The starting design is an 81-residue minibinder directed at the plant self-incompatibility protein S1 of Lupinus albus. All structures and binding effects described here are predicted by computer, not measured.

Target: MCSSNKGRVLLLLLVLACLNSSPNHEAEAINILSIVIHNNLPSGSQFYFTSDLVKDKYFLQPGQTFGKLANFEARDCTMVYNYVCAKLFLYDPKTDSGHNKVFWSVRKDGIYRSWDDSNWEKKTGWDSTC

Starting design: NPPPPPTPAEQREQEERFRMMMELLDIYQELKAEYEELRRRGEISREEEEEYRIFARPIKKILKANEDQPFFYNREGQQQQ

Predicted complex (target, then binder):
């Protein structure tokens, strides 16, 4: 635990001191994670994805980022880039448990996952049919 | 007519709020891990359980208030204009 974590705790306490009373519902464990999608496709690419995290097709322009808090349930996703597509889980409890953040980088050669927004692993390429 | 694109200041604010959410998640996970270790060892008092709840409630309130809204910003090198 250390001095840097104590600084973060103090910052949290300062933020919380500026907030109102707690909600009426008592918290057990927070069942929330972060899902992030970065569009790192070339300029001019058309890209959207579908998931139960969004109402319809969610269009994201090159250079833009989508982020959303979600629970720890499996999240199906289909990503569409021009005339190709890929299917994946934005979060999969079988492989992603123990992580409260998942980051996706959508690139010309495929789709990459990270736990820290810095270290990337390619998860899939693009297919001509989904 | 589509809405005007967000200004660079609005995008920086969205990115900052998103970063704060990520930090709150990290801090909450660290607090939760400490609490669960005490519970696992059978060494947690009623007062300690109440103290944990007091710290966790405001964090959960902030995170819950932002649960339904996507965060939307340009990553690195700002794309506006």

The binder meets the target with two helices. On the first, F18, M22 and L25 lie against the target's V36, G67, S34, K101 and I32, while D26 forms salt bridges with target R8 and K101. Binder Y28 hydrogen-bonds to the backbone of target E28 and rests on target I30, as do K60 and L63 from the second helix. Binder L24, I27 and I62 meet leucines near the target's N-terminus.

Every swap is made in the binder, and each design is compared with the reference, the best design up to that point.

## Design 1: E30K

Q: What does E30K, a charge reversal in the first helix, do?

A: It scores about level with the reference, which stays. E30 only grazes target N5, and the lysine finds no lasting partner. The binder moves and picks up contacts with target F103, N100 and Q64, to no net benefit.

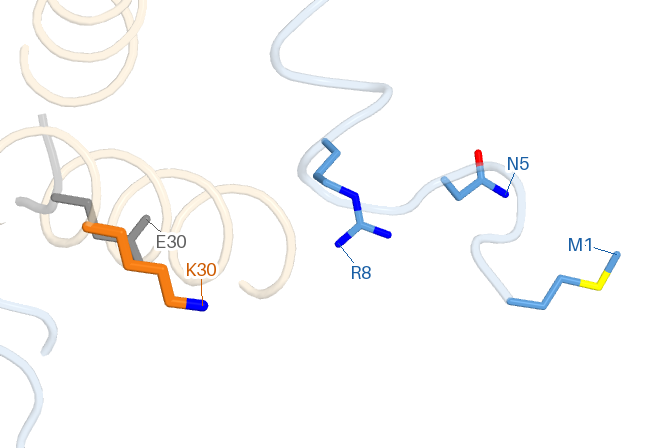
E30K near target M1, N5 and R8, with the old side chain in gray, the new one in orange and target residues in blue. In every panel, a dashed line is a polar contact in that particular model; the discussion ignores those that don't recur across predictions.

## Design 2: I59Y

Q: How does I59Y, in the second helix, fare?

A: It scores below the reference, and the complex can no longer be placed reliably. I59 has no regular target partner, so lost contacts do not explain this. The larger ring may disturb the binder's own packing.

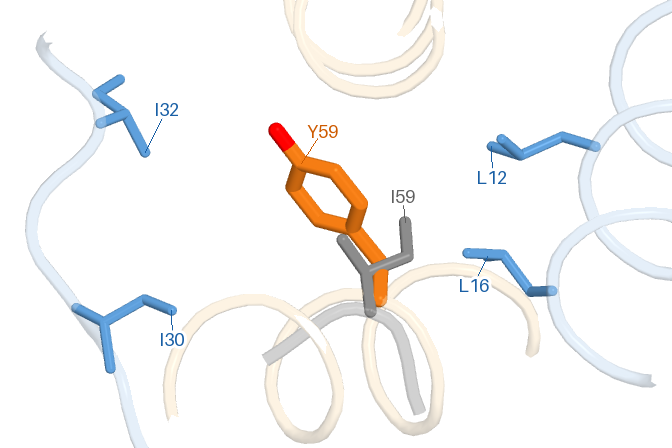
I59Y with target L12, L16, I30 and I32.

## Design 3: L63N

Q: What follows from L63N, further along that helix?

A: The design falls below the reference. L63 rests against target I30, whereas the asparagine version has no dependable placement. A polar amide is probably a poor partner for that hydrocarbon side chain.

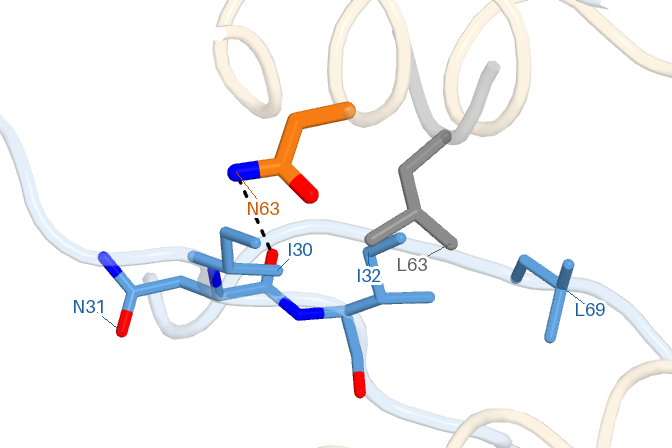
L63N with target I30, N31, I32 and L69.

## Design 4: F18Y+Y28H

Q: How does F18Y+Y28H, which changes two rings in the first helix, compare?

A: It scores above the reference and replaces it, so both swaps carry forward. F18 lies against target V36 and G67, while Y18 only brushes target V36, F103 and D117. H28 gives up the tyrosine's contacts with target E28 and I30, and binder L63 also leaves I30.

These losses do not explain a gain, and neither swap can be credited alone. The benefit may lie in the binder's altered seating, in which L63 meets target I32 and L69, and loop residue F71 lies along the target strand from G67 to L69.

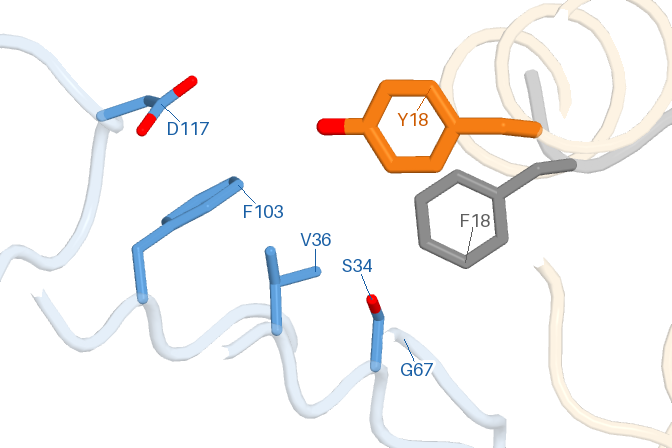
F18Y with target S34, V36, G67, F103 and D117.

## Design 5: K64I

Q: Where does K64I, in the second helix, land?

A: Far below the reference, with no trustworthy model of the complex. K64 holds no persistent target contact, so the interface offers no explanation. Trading a charged, helix-friendly residue for a greasy, beta-branched one may unsettle the binder itself.

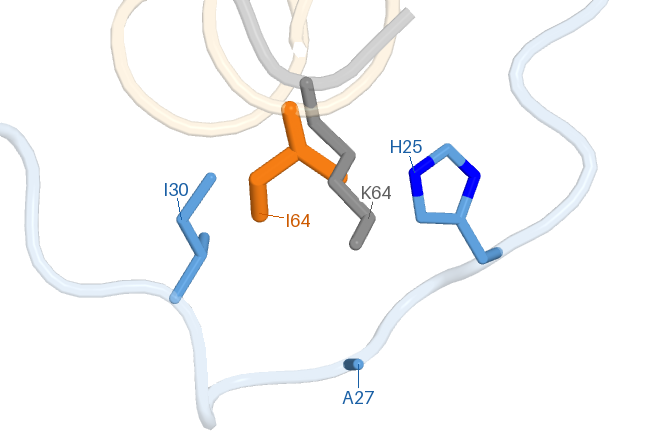
K64I with target H25, A27 and I30.

## Design 6: L25V+Y73F

Q: What comes of L25V+Y73F, in the first helix and the C-terminal loop?

A: The pair scores below the reference. L25 touches target S34 and K101 and has a backbone hydrogen bond to target N100. The shorter valine stays against N100 and K101 but loses S34 and that bond. As the binder resettles, F73 gains the contact Y73 lacks, lying on target T65 and bonding to it backbone to backbone, and binder K32 hydrogen-bonds to target N31. The shortened reach at 25 may outweigh these gains, though the swaps are not separated.

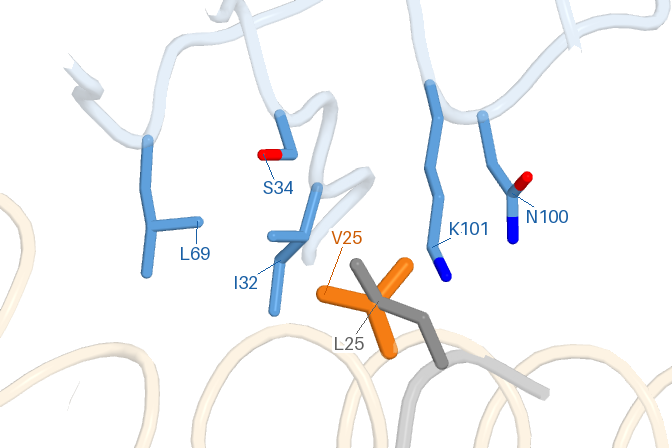
L25V with target I32, S34, L69, N100 and K101.

## Design 7: F71D+N74V

Q: How does the C-terminal loop respond to F71D+N74V?

A: The design scores far below the reference, and its position on the target becomes uncertain. F71 covers target G67, K68 and L69 and pairs its backbone with G67, whereas N74 merely skims target Q64. Aspartate could make the same backbone bond but cannot supply a broad nonpolar face, making F71D the likelier cause.

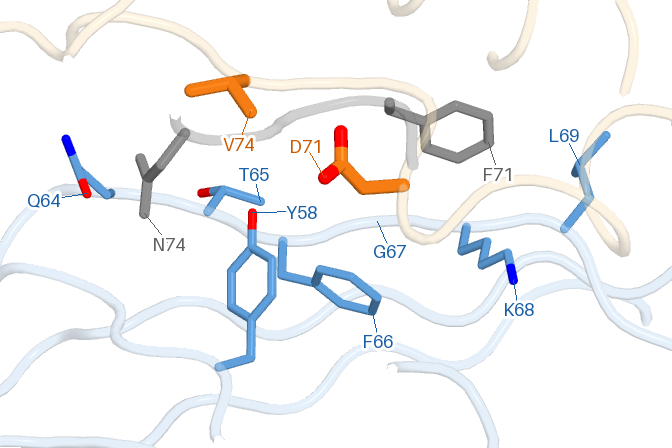
F71D+N74V laid onto the earlier design's pose, with target Y58, Q64 and T65 to L69.

## Design 8: Y18H+F71D

Q: What is the result of Y18H+F71D?

A: This too lands far below the reference, without a credible docking. Y18 has only light contacts to lose, with target V36, F103 and D117, while F71 is closely engaged with the target strand. Seeing the same drop with a different partner swap adds to the suspicion on F71D.

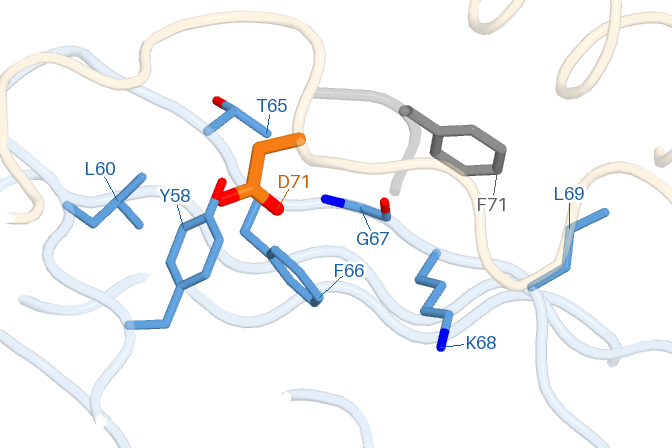
F71D laid onto the earlier design's pose, with target Y58, L60 and T65 to L69.

## Design 9: L25Y+L31M

Q: How does L25Y+L31M, both in the first helix, turn out?

A: It scores far below the reference, and no clear arrangement emerges. L31 hardly reaches target V9, but L25 sits against target S34 and K101, where a tyrosine may be too bulky. Together with the valine result, this suggests leucine is about the right size, although both tests include a second swap.

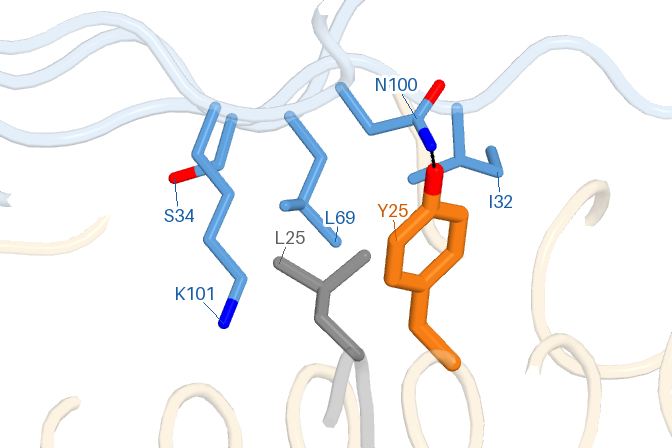
L25Y with target I32, S34, L69, N100 and K101.

## Design 10: I27F

Q: What happens with I27F, in the first helix?

A: It comes in below the reference. I27 just grazes target R8 and V9, and the phenylalanine settles more firmly on V9. The binder moves, its K60 gaining a salt bridge to target E28 while its E23 and E30 lose theirs to target R8. A closer local contact need not improve the whole interface.

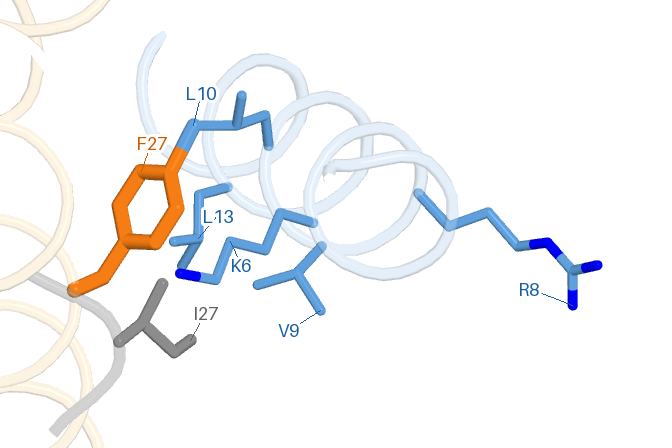
I27F with target K6, R8, V9, L10 and L13.

## Design 11: P70K

Q: What does P70K do in the C-terminal loop?

A: It drops the design far below the reference and leaves the complex ill defined. P70 rests against target F66. Proline suits an aromatic neighbour and also stiffens the backbone just before binder F71, and a flexible, charged lysine probably serves neither role.

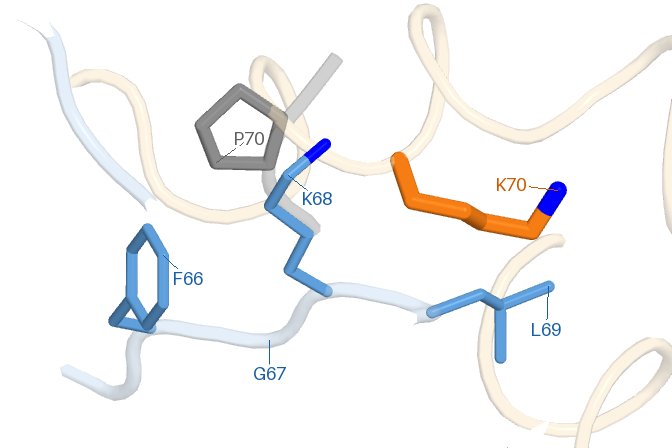
P70K with target F66, G67, K68 and L69.

## Design 12: F55V+F71S

Q: How does F55V+F71S, shrinking a side chain in both the second helix and the loop, fare?

A: The design scores far below the reference and finds no convincing seat. F55 leans on target V9 and L13, and F71 on target G67 to L69. Both swaps remove nonpolar surface, so either could be responsible.

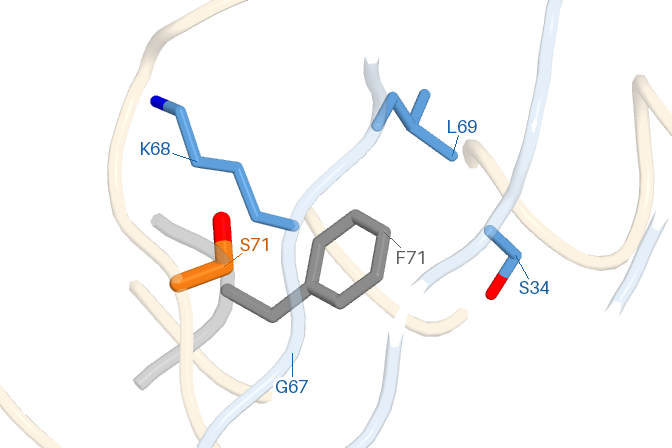
F71S with target S34, G67, K68 and L69.

## Design 13: Y18L+F71Q

Q: Where does Y18L+F71Q stand?

A: Far below the reference, with the binder's placement unresolved. Y18's contacts are slight beside those of F71 along the target strand. Glutamine is longer than aspartate or serine, yet still polar. Every replacement of F71 accompanies a steep drop, which suggests that the ring matters, though none is tested alone.

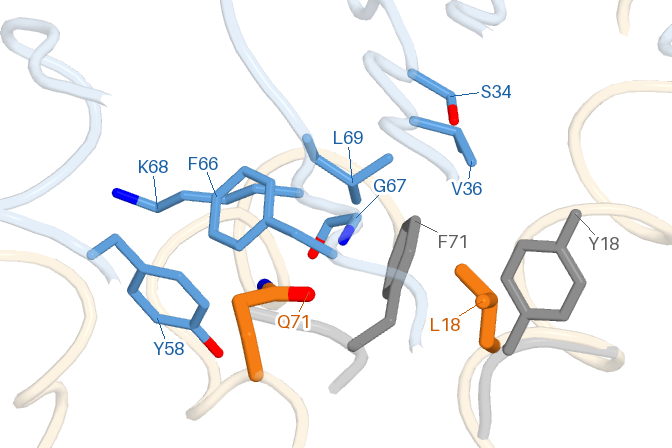
Y18L+F71Q laid onto the earlier design's pose, with target S34, V36, Y58 and F66 to L69.

## Design 14: E23V+N74H

Q: What is the effect of E23V+N74H, in the first helix and the loop?

A: It scores below the reference. Valine cannot keep E23's salt bridge to target R8, and histidine drops N74's faint contact with target Q64. Neither finds a new partner. The lost charge pair may contribute, but the two effects cannot be told apart.

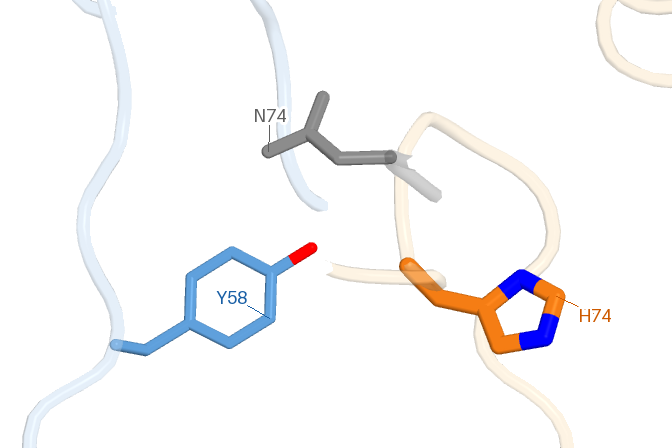
N74H near target Y58, with the old binder laid onto the new pose.

## Design 15: M22D+P70M

Q: How does M22D+P70M, again spanning helix and loop, compare?

A: It falls far below the reference, and the model of the complex is unreliable. M22 lies along target K101 and shares a backbone hydrogen bond with it. Aspartate might pair with that lysine's charge, but offers little to cover its hydrocarbon stem. P70M also removes the proline from target F66, which may be enough given the P70K result.

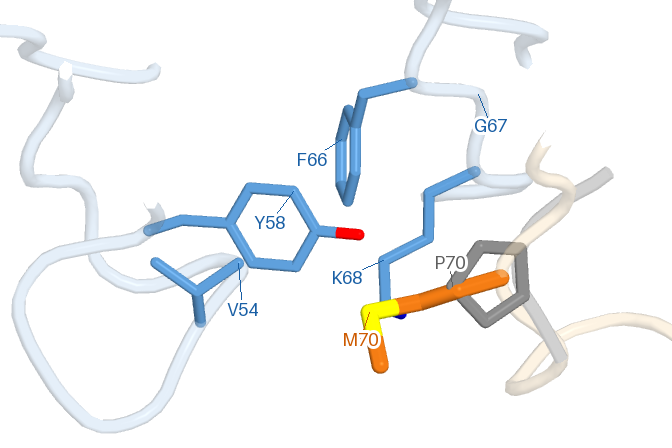
P70M with target V54, Y58, F66, G67 and K68.

## Design 16: L63M

Q: What does L63M, one nonpolar side chain for another, bring?

A: The design scores far below the reference, with no settled position on the target. L63 now fits against target I32 and L69. Since both asparagine and methionine fall short here, leucine's branched shape probably matters as well as its greasiness.

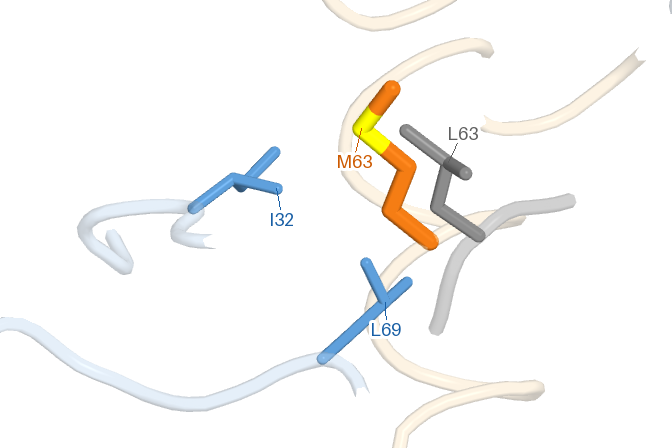
L63M with target I32 and L69.

## Design 17: P4Q

Q: What about P4Q, in the N-terminal loop?

A: It scores far above the reference and takes its place, joining F18Y+Y28H. Neither proline nor glutamine keeps a target contact, so the effect appears indirect. The binder reseats, bringing its L25 against target N100 and its F71 against target S34, while its E23 and E30 release target R8.

I27F loses those same salt bridges and scores lower, so the added packing is the more plausible source of the gain. The contacts do not show how a distant swap produces it.

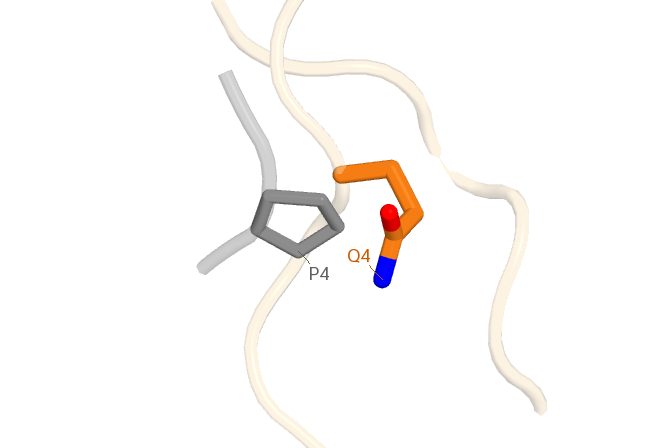
P4Q, with the old binder laid onto the new pose and no target residue close enough to be drawn.

## Design 18: Q69M+F72A

Q: How does Q69M+F72A, in the C-terminal loop, perform?

A: It scores far below the new reference and yields no reliable complex. Q69 has no lasting target partner, while F72 lies on target T65. Cutting that ring back to a methyl group is the likelier cause, though Q69M may contribute.

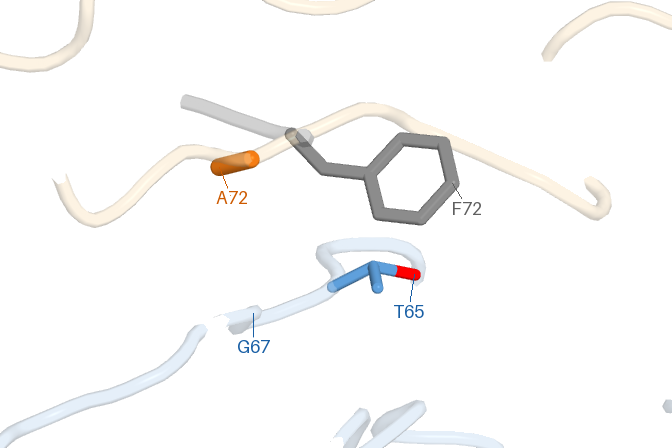
F72A with target T65 and G67.

## Design 19: F72N

Q: What does F72N do by itself?

A: The result is far below the reference. Asparagine trades the ring's contact with target T65 for a hydrogen bond to target Y58, and the binder moves. Its Y18 gains contacts with target S34, V36 and G67, but its L25 comes off target N100 and K101, and its Q29 loses a hydrogen bond to the backbone of target G98. The ring seems to help hold the whole interface in register.

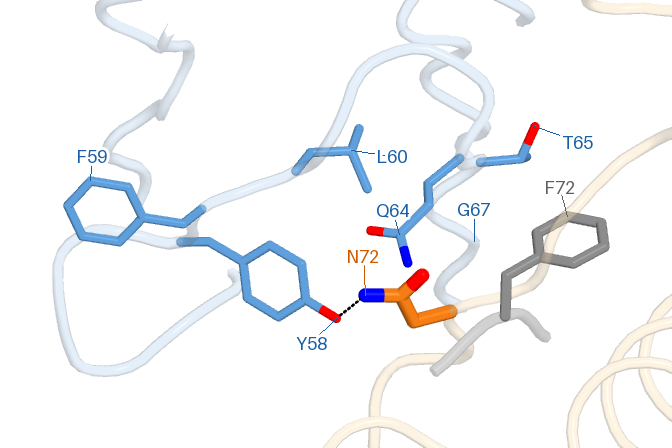
F72N with target Y58, F59, L60, Q64, T65 and G67.

## What the target wants

The best design is design 17, which carries P4Q+F18Y+Y28H and scores far above the start, with a confidently predicted interface.

Final design: NPPQPPTPAEQREQEERYRMMMELLDIHQELKAEYEELRRRGEISREEEEEYRIFARPIKKILKANEDQPFFYNREGQQQQ

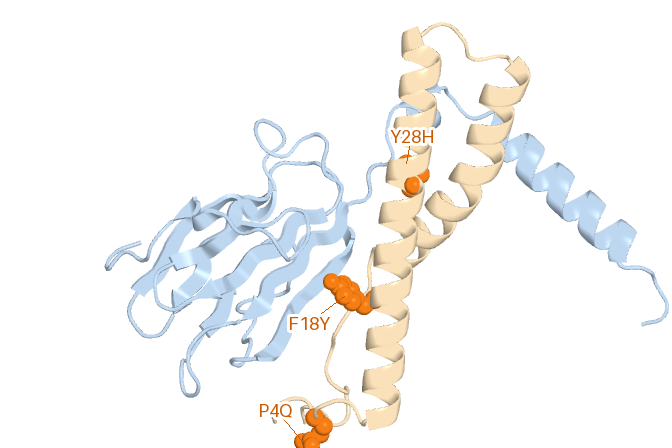
The whole final complex, with the target in pale blue, the binder in pale orange and side chains that differ from the start as orange spheres.

The predictions favor a binder loop laid along the target strand from T65 to L69. It calls for a rigid proline at 70 against target F66, and phenylalanines at 71, over target S34 and G67 to L69, and at 72, on target T65. Backbone hydrogen bonds from binder F71 to target G67 and binder E67 to target K68 complete it.

On the helices, they favor leucine at 63 against target I32 and L69, leucine at 25 among target I32, S34, N100 and K101, and a long nonpolar side chain at 22 along K101. The evidence for 22, 25 and 71 comes only from paired swaps. Binder D26 and R57 form salt bridges with target K101 and E26 respectively, and binder Q29 bonds to the backbone of target G98, though none of the three is varied. Salt bridges to target R8 appear dispensable.

The predictions argue against small or polar replacements for the loop's rings, against resizing the leucines at 25 and 63, and against treating positions without contacts as free: I59Y and K64I both lower the score, while P4Q brings a large gain.